How does a small protein grip a surface that is greasy in one spot and charged in the next? This mostly helical site on a bacterial DUF2769 domain-containing protein mixes methionines and a tryptophan with lysines, glutamates and an arginine. A binder must cover nonpolar surface without leaving buried charges unpaired.

The target sequence is: MNQTTDVKVPFTRPNAKKCICWKCPVQADSECIEKNAEKMGEVMTTNFFEPDIIPGLYCSSGVAFCKDIDTSRPCICPECPVFIEYGLEKCHPTHHYCKNGRAICPF

The starting binder, a nanobody, is: QVQLQESGGGLVQAGGSLRLSCAASGNTFGIDAMGWYRQAPGKEREFVAGILDDRTWYADSVKGRFTISRDNAKNTVYLQMNSLKPEDTAVYYCAALDDETDYTYWGQGTQVTVSS

Predicted structure:
């Protein structure tokens, strides 16, 4: 179905490991992100994987649950291995997934 | 298969320190991330600290007191526990994720008891 809003980036552990949101200026000063950083450690060291608690991979999961991020800062998503691998330049949005929601691609 | 062996647990007074070690052996080729979990009696196992390359993560309850580190040459991860509190009393488990199979290996655990 050509109007299907498919989730282009699967929410998986390999993609979470490639994700560079953890060093993104947008999240750098968020107390909410800092408080939830342990969840990334849990994702990386166990077979439990919960999308609604991971502060990252927003190109897959959608708008960030942490609201104290500074979206006026530069987005580094175009440099992300996940962005490149999945060809997200052809999708929308092409940046600030943490604010704008997950990547939606026409095909 | 991967084997994880914890050591370094014991009884310590509040305010004291312990250093836990976890040695990984066997087919460790796919092992990437390693970490520490703990389980107190009657409670669910909870995350303590994790390490992947030069990235580290800590539970809020241990930040500033515990430090995770790794010796890649020995396939060994360490947990330096300072300023210990009675609420840190638990069995501490080492965990290692095999990135190829998405399988998590667990050690047998080492008891840490902090007396007041």
């Amino acid at each position: 179905m050509n109007q299907t809003t498919d989730v282009k980036v699967p929410f998986t552990r390999p993609n979470a490991k490639k994700c560079i949101c953890w060093k993104c200026p947008v999240q750098a000063d968020s107390e909410c992100i800092e408080k939830n950083a342990e969840k990334m450690g849990e994702v990386m060291t166990t077979n439990f994987f919960e999308p609604d608690i991971i502060p990252g991979l927003y190109c897959s999961s959608g708008v960030a649950f942490c609201k104290d991020i500074d979206t006026s800062r530069p987005c580094i998503c175009p440099e992300c291995p996940v962005f490149i691998e999945y060809g997200l330049e052809k999708c929308h949005p092409t940046h600030h997934y943490c604010k704008n929601g997950r990547a939606i691609c026409p095909f | 298969q991967v084997q994880l062996q914890e050591s370094g647990g014991g009884l310590v007074q509040a305010g004291g320190s312990l250093r836990l070690s976890c040695a990984a052996s066997g087919n460790t080729f796919g092992i990437d991330a390693m970490g520490w979990y703990r389980q107190a009696p009657g409670k669910e196992r909870e995350f303590v600290a994790g390490i992947l390359d030069d990235r580290t993560w800590y539970a809020d309850s241990v930040k500033g007191r515990f430090t995770i580190s790794r010796d890649n040459a020995k396939n060994t991860v360490y947990l330096q526990m300072n300023s210990l509190k009675p609420e840190d009393t638990a069995v501490y488990y080492c965990a290692a994720l095999d990135d190829e199979t998405d399988y998590t290996y667990w050690g047998q655990g080492t008891q840490v008891t902090v007396s007041s």

Residues are numbered sequentially along each chain, not by an antibody scheme, and every change is to the binder. All structures and effects on binding come from computer modelling, not from measurement.

What happens with Y103R, at a CDR3 tyrosine that has no steady hold on the target? Predicted affinity increases, and this variant becomes the parent sequence. The arginine only grazes target N47, but binder D99 gains a salt bridge to target R13, and the backbone of binder D102 hydrogen-bonds to N47. Some packing on target E42, M44 and T45 is lost. The benefit may come indirectly, from a resettled loop.

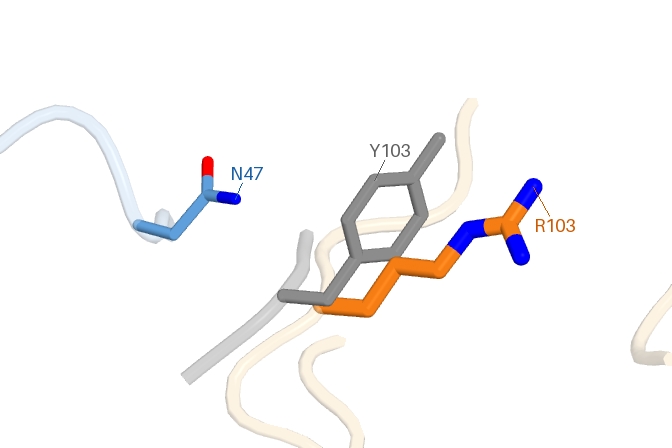
Y103R is shown near target N47, with the old side chain gray, the new one orange and the target blue. Throughout, dashed lines are the polar contacts of just the one model drawn; some don't hold up in repeat predictions, and the text doesn't count them.

In CDR2, R55 rests against target W22, while W57 covers target M40, G41 and M44. How does R55N/W57N fare? It is predicted to be severely damaging, and the parent sequence stays. No reliable binding pose emerges. Small polar amides probably cannot replace so much packing surface, though this round cannot separate the two.

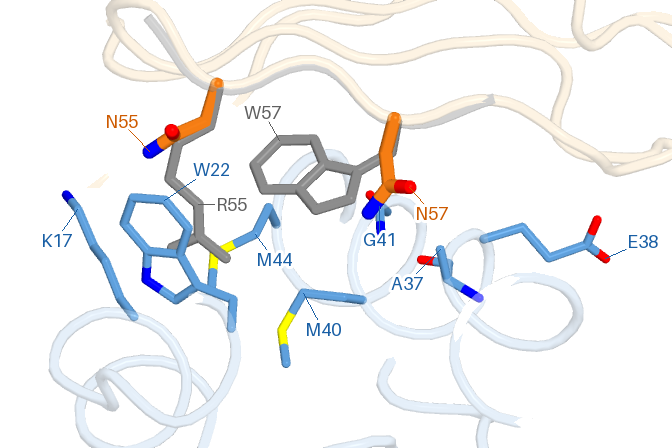
R55N/W57N is laid onto the earlier pose, near target W22, M40, G41 and M44.

What about L52F, at a CDR2 leucine lying against target K17? Predicted affinity decreases sharply, so leucine remains. The binder cannot be placed with confidence; perhaps the ring lacks room among its present neighbours.

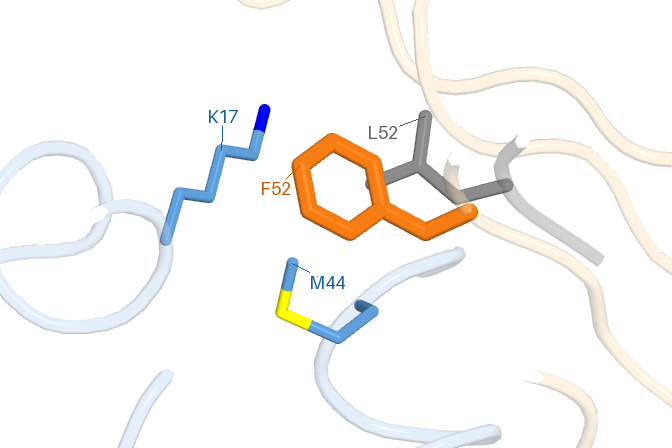
L52F appears with target K17 and M44.

Suppose W57L is made alone, at the tryptophan over target M40, G41 and M44: what follows? It is predicted to impair binding greatly and is dropped. Again the pose is uncertain. Since leucine is also hydrophobic, the breadth of the tryptophan ring probably matters, especially where a target glycine leaves the helix open.

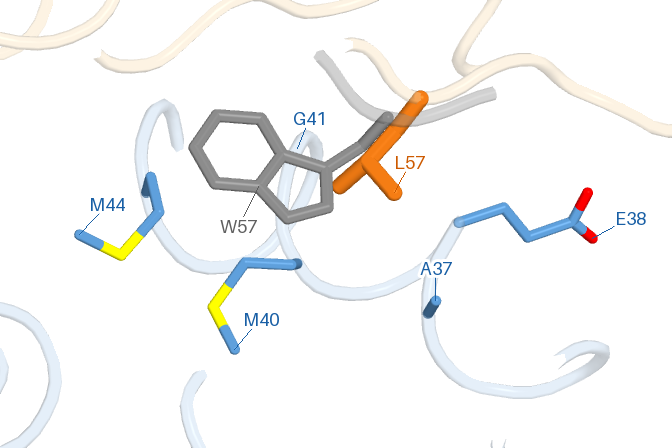
W57L faces target A37, E38, M40, G41 and M44.

D32 in CDR1 forms a salt bridge with target K17, and D99 in CDR3 with both target R13 and K17. What does D32Y/D99N do? The pair is predicted to be very harmful and is discarded. No dependable complex is found, plausibly because these basic residues lose two negative partners at once.

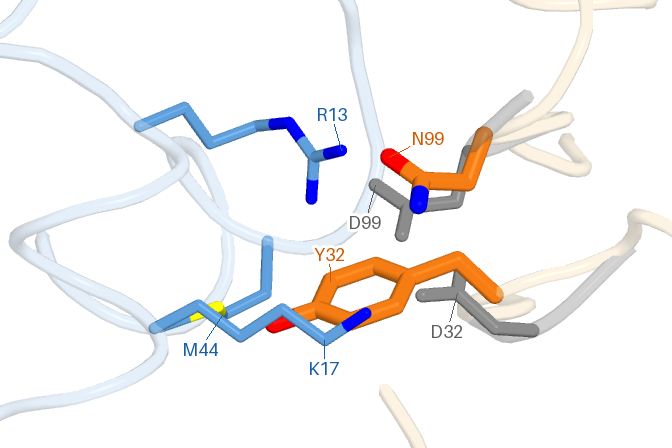
D32Y/D99N is overlaid on the earlier pose beside target R13, K17 and M44.

How about R55G/L97P, where the arginine meets target W22 and the CDR3 leucine meets target R13 and T46? This is predicted to be advantageous, and both changes enter the parent sequence. G55 hardly reaches W22, while P97 sits against target T45 and T46. Binder W57 now contacts W22, and binder A33 and L52 reach target M44, although A33 leaves T45 and a hydrogen bond to target E38 goes. Glycine may make room and proline may stiffen CDR3, but neither is tested alone.

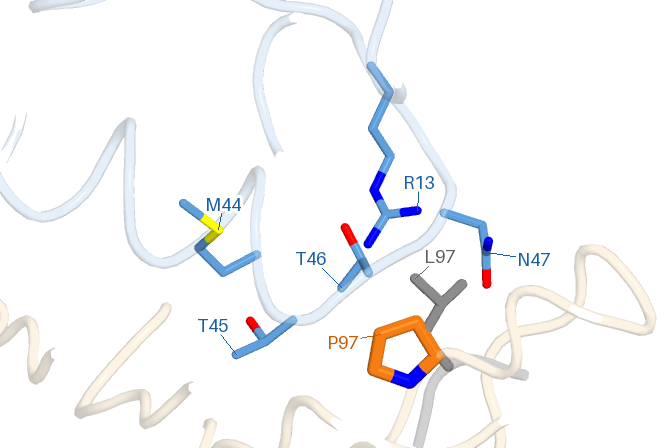
L97P is drawn with target R13 and M44 through N47.

G30 in CDR1 makes no lasting contact, and L52 now touches target K17 and M44. What comes of G30S/L52F? It is predicted to improve binding, and both changes are carried forward. S30 still has no steady partner, but F52 spans target K17, W22 and M44. Binder D53 gains a salt bridge to target K23, while binder A33 loses M44. Why does L52F fare differently here? The intervening R55G/L97P may have opened space for it, though a contribution from S30 cannot be excluded.

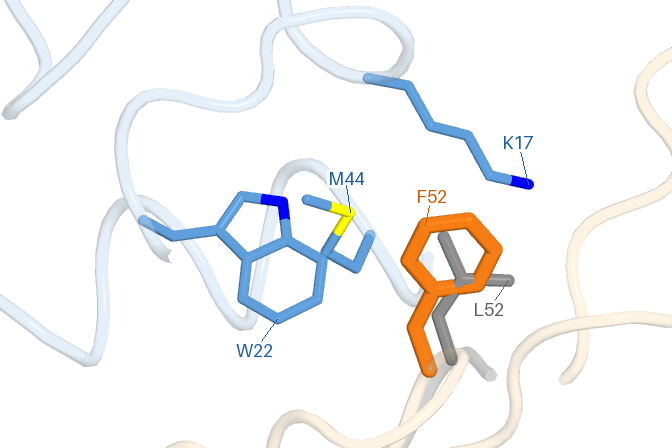
L52F is shown among target K17, W22 and M44.

What if D32G/D53N replaces the aspartates paired with target K17 and K23, the second also lying on target W22? Predicted affinity decreases, so both are retained. Neither new residue holds a contact, and binder F52 leaves K17, although A33 regains target M44. The missing charge pairs are the likely cost.

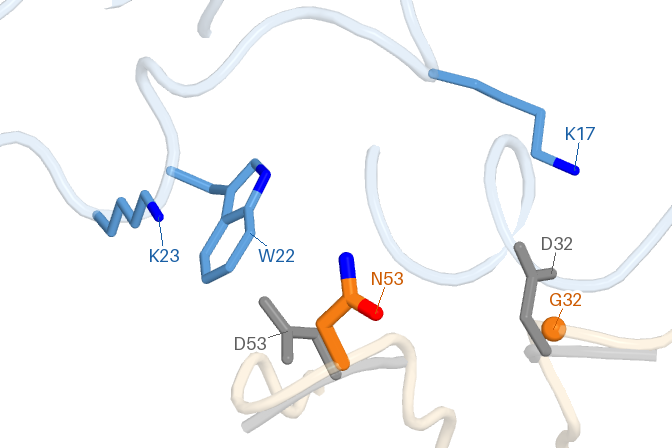
D32G/D53N appears near target K17, W22 and K23.

A96 in CDR3 just brushes target T45. How does A96F turn out? It is predicted to be harmful and is not kept. The ring finds no stable target contact, and binder D99 stops packing against target K17, suggesting that the bulk disturbs the loop.

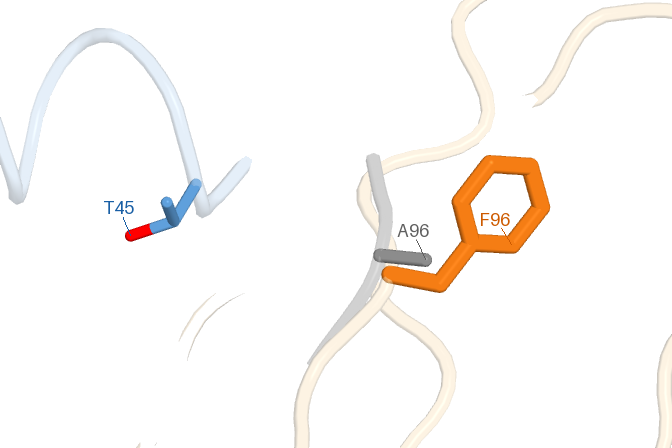
A96F is drawn with target T45.

And Y58M/D102L, given that the CDR2 tyrosine skims target A37 and E38 and the CDR3 aspartate hydrogen-bonds to target N47? Predicted affinity decreases steeply, leaving the parent sequence in place. M58 and L102 only graze E38 and N47, respectively, and binder K63 loses its hydrogen bond to the backbone of target E34. Leucine's side chain cannot hydrogen-bond, which may explain the result, but either change could contribute.

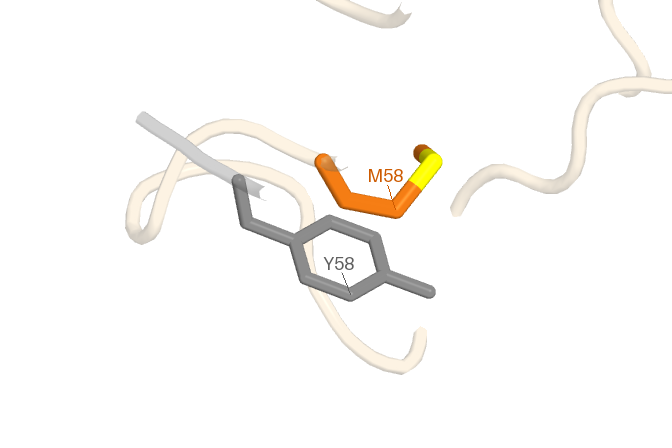
Y58M is shown with no target residue near enough to draw.

G35 in CDR1 lightly touches target T45, and P97 lies against T45 and T46. What is the effect of G35H/P97F? It is predicted to be highly damaging and is rejected. The pose becomes unreliable, possibly because two larger side chains crowd the end of the target helix.

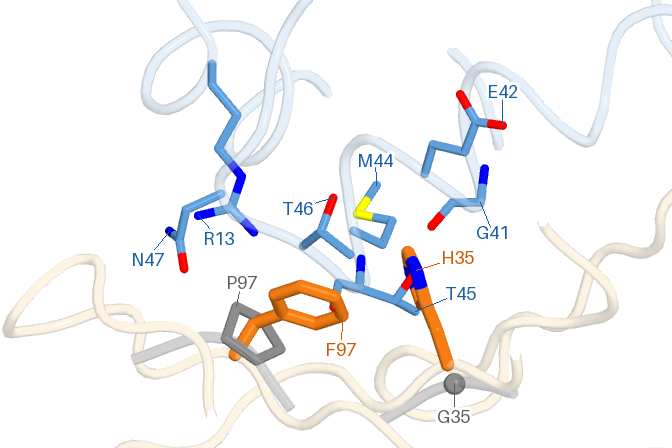
G35H/P97F is placed on the earlier pose, near target G41, E42, T45 and T46.

What does D99E do to the acid that bridges target R13 and K17? It is predicted to be tolerated, with about the same affinity, and the parent sequence keeps aspartate. Glutamate preserves both salt bridges and the packing against K17, so charge seems to matter more here than exact length.

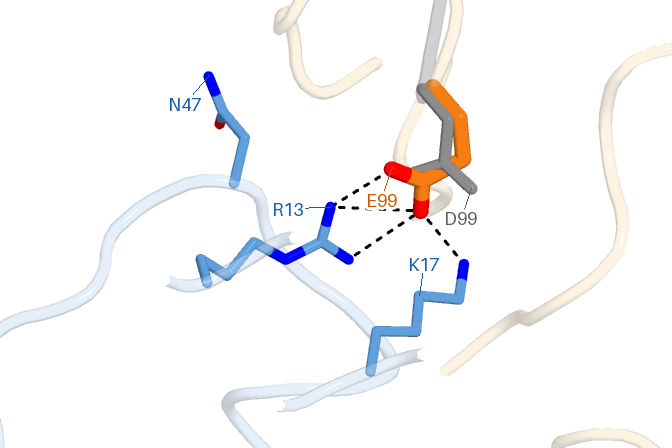
D99E is seen beside target R13, K17 and N47.

G55 makes only glancing contact with target W22. Where does G55L lead? It is predicted to impair binding severely, so glycine stays. Yet leucine does pack against W22, and other binder residues gain packing on target K17, E38 and E42, with only that of binder K63 on target E34 lost. The contacts do not explain this result; the CDR2 turn may need glycine's backbone freedom.

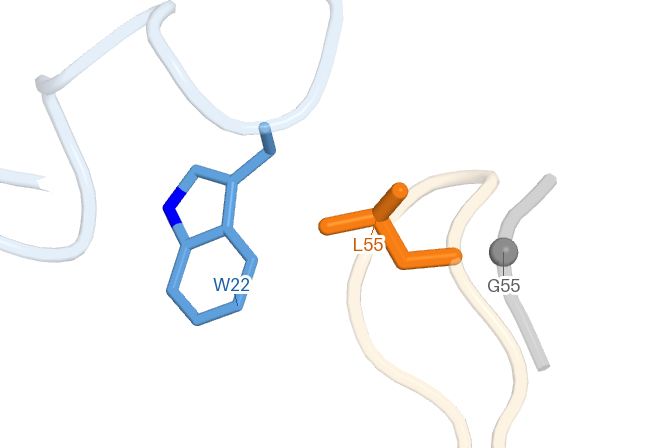
G55L is shown next to target W22.

What about G35Q by itself, at the glycine that grazes target T45? Predicted affinity decreases drastically, and the change is set aside. No convincing pose results. Together with the histidine variant, this suggests little room for a large side chain here.

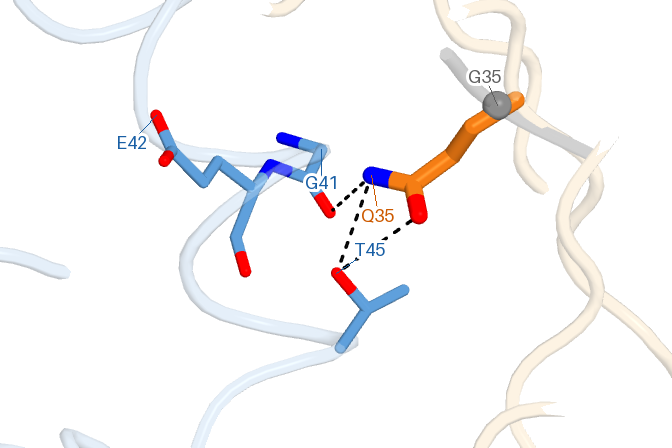
G35Q appears with target G41, E42 and T45.

Y58 skims target A37 and E38, while T104 in CDR3 rests on target T46 and hydrogen-bonds with N47 through backbone and side chain. How does Y58K/T104N compare? It is predicted to be very damaging and is not adopted. K58 keeps the same faint contacts. N104 packs against T46 and N47 but retains only the bond to the N47 backbone. New contacts from binder A33 and D98 to target T45 and N47 evidently do not compensate. The altered bonding may be responsible, although both rounds that replace Y58 fare badly.

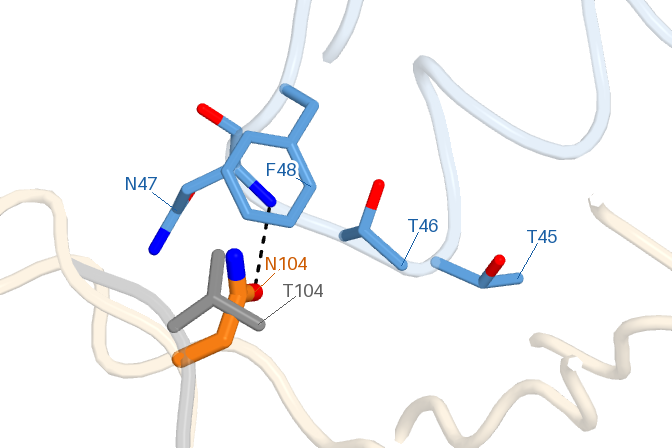
T104N is drawn alongside target T45, T46, N47 and F48.

What happens when P97H replaces the proline on target T45 and T46? The change is predicted to impair binding, and proline is kept. Histidine hydrogen-bonds to target R13 and K17 and packs against K17 and T45, with further contacts gained by binder A33 and D60. However, binder D99 loses its salt bridge to R13 and its packing on K17, so histidine may compete with a more useful neighbour.

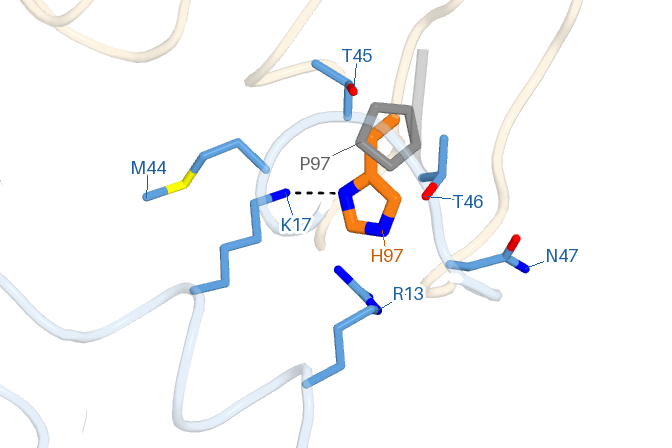
P97H is shown with target R13, K17, T45 and T46.

A59 in CDR2 scarcely meets target E38, and A95 in CDR3 scarcely meets target T45. What does A59I/A95D bring? It is predicted to be extremely harmful, and the parent sequence stands. The model settles on no trustworthy pose. Aspartate may bury a charge at the base of CDR3, or isoleucine may crowd the helix.

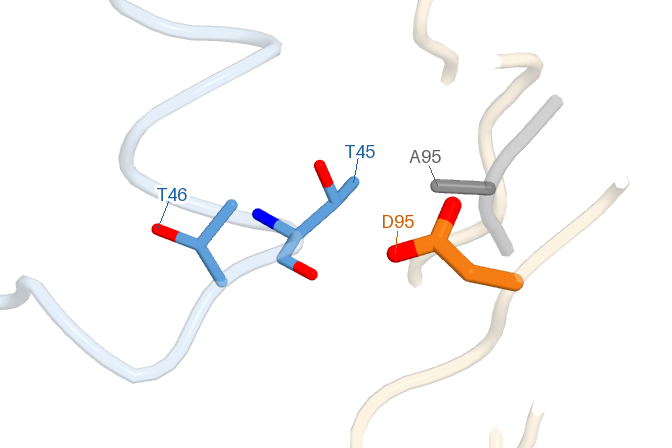
A95D appears near target T45 and T46.

The best design overall carries G30S/L52F/R55G/L97P/Y103R. Its interface is modelled with confidence, and it is predicted to bind far better than the start.

Its sequence is: QVQLQESGGGLVQAGGSLRLSCAASGNTFSIDAMGWYRQAPGKEREFVAGIFDDGTWYADSVKGRFTISRDNAKNTVYLQMNSLKPEDTAVYYCAAPDDETDRTYWGQGTQVTVSS

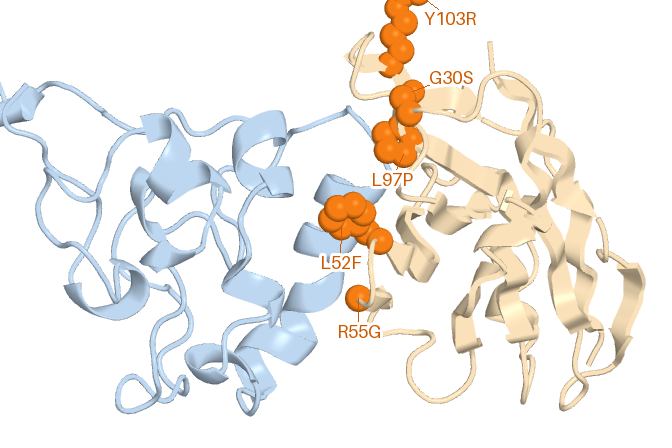
The whole complex is shown with the target pale blue, the binder pale orange and the changed side chains as orange spheres.

What, then, does this target want? The predictions favor broad aromatic rings over its nonpolar patch: binder W57 across target W22, A37, M40, G41 and M44, and binder F52 between target K17, W22 and M44, in a background with G55 and P97. Framework residues Y37, F47 and W106 extend that cover toward target T46.

Around the patch, they favor complementary charges, with binder D32, D53 and either acid at 99 facing target R13, K17 and K23, and binder K63 facing target E34. Binder D102 and T104 supply hydrogen bonds to target N47.

They disfavor shrinking W57, neutralizing those acids, and adding bulk at binder positions 35, 55 and 96, and they counsel caution with Y58 and P97. An extra contact does not by itself raise predicted affinity, and each side chain has to be judged alongside its neighbours.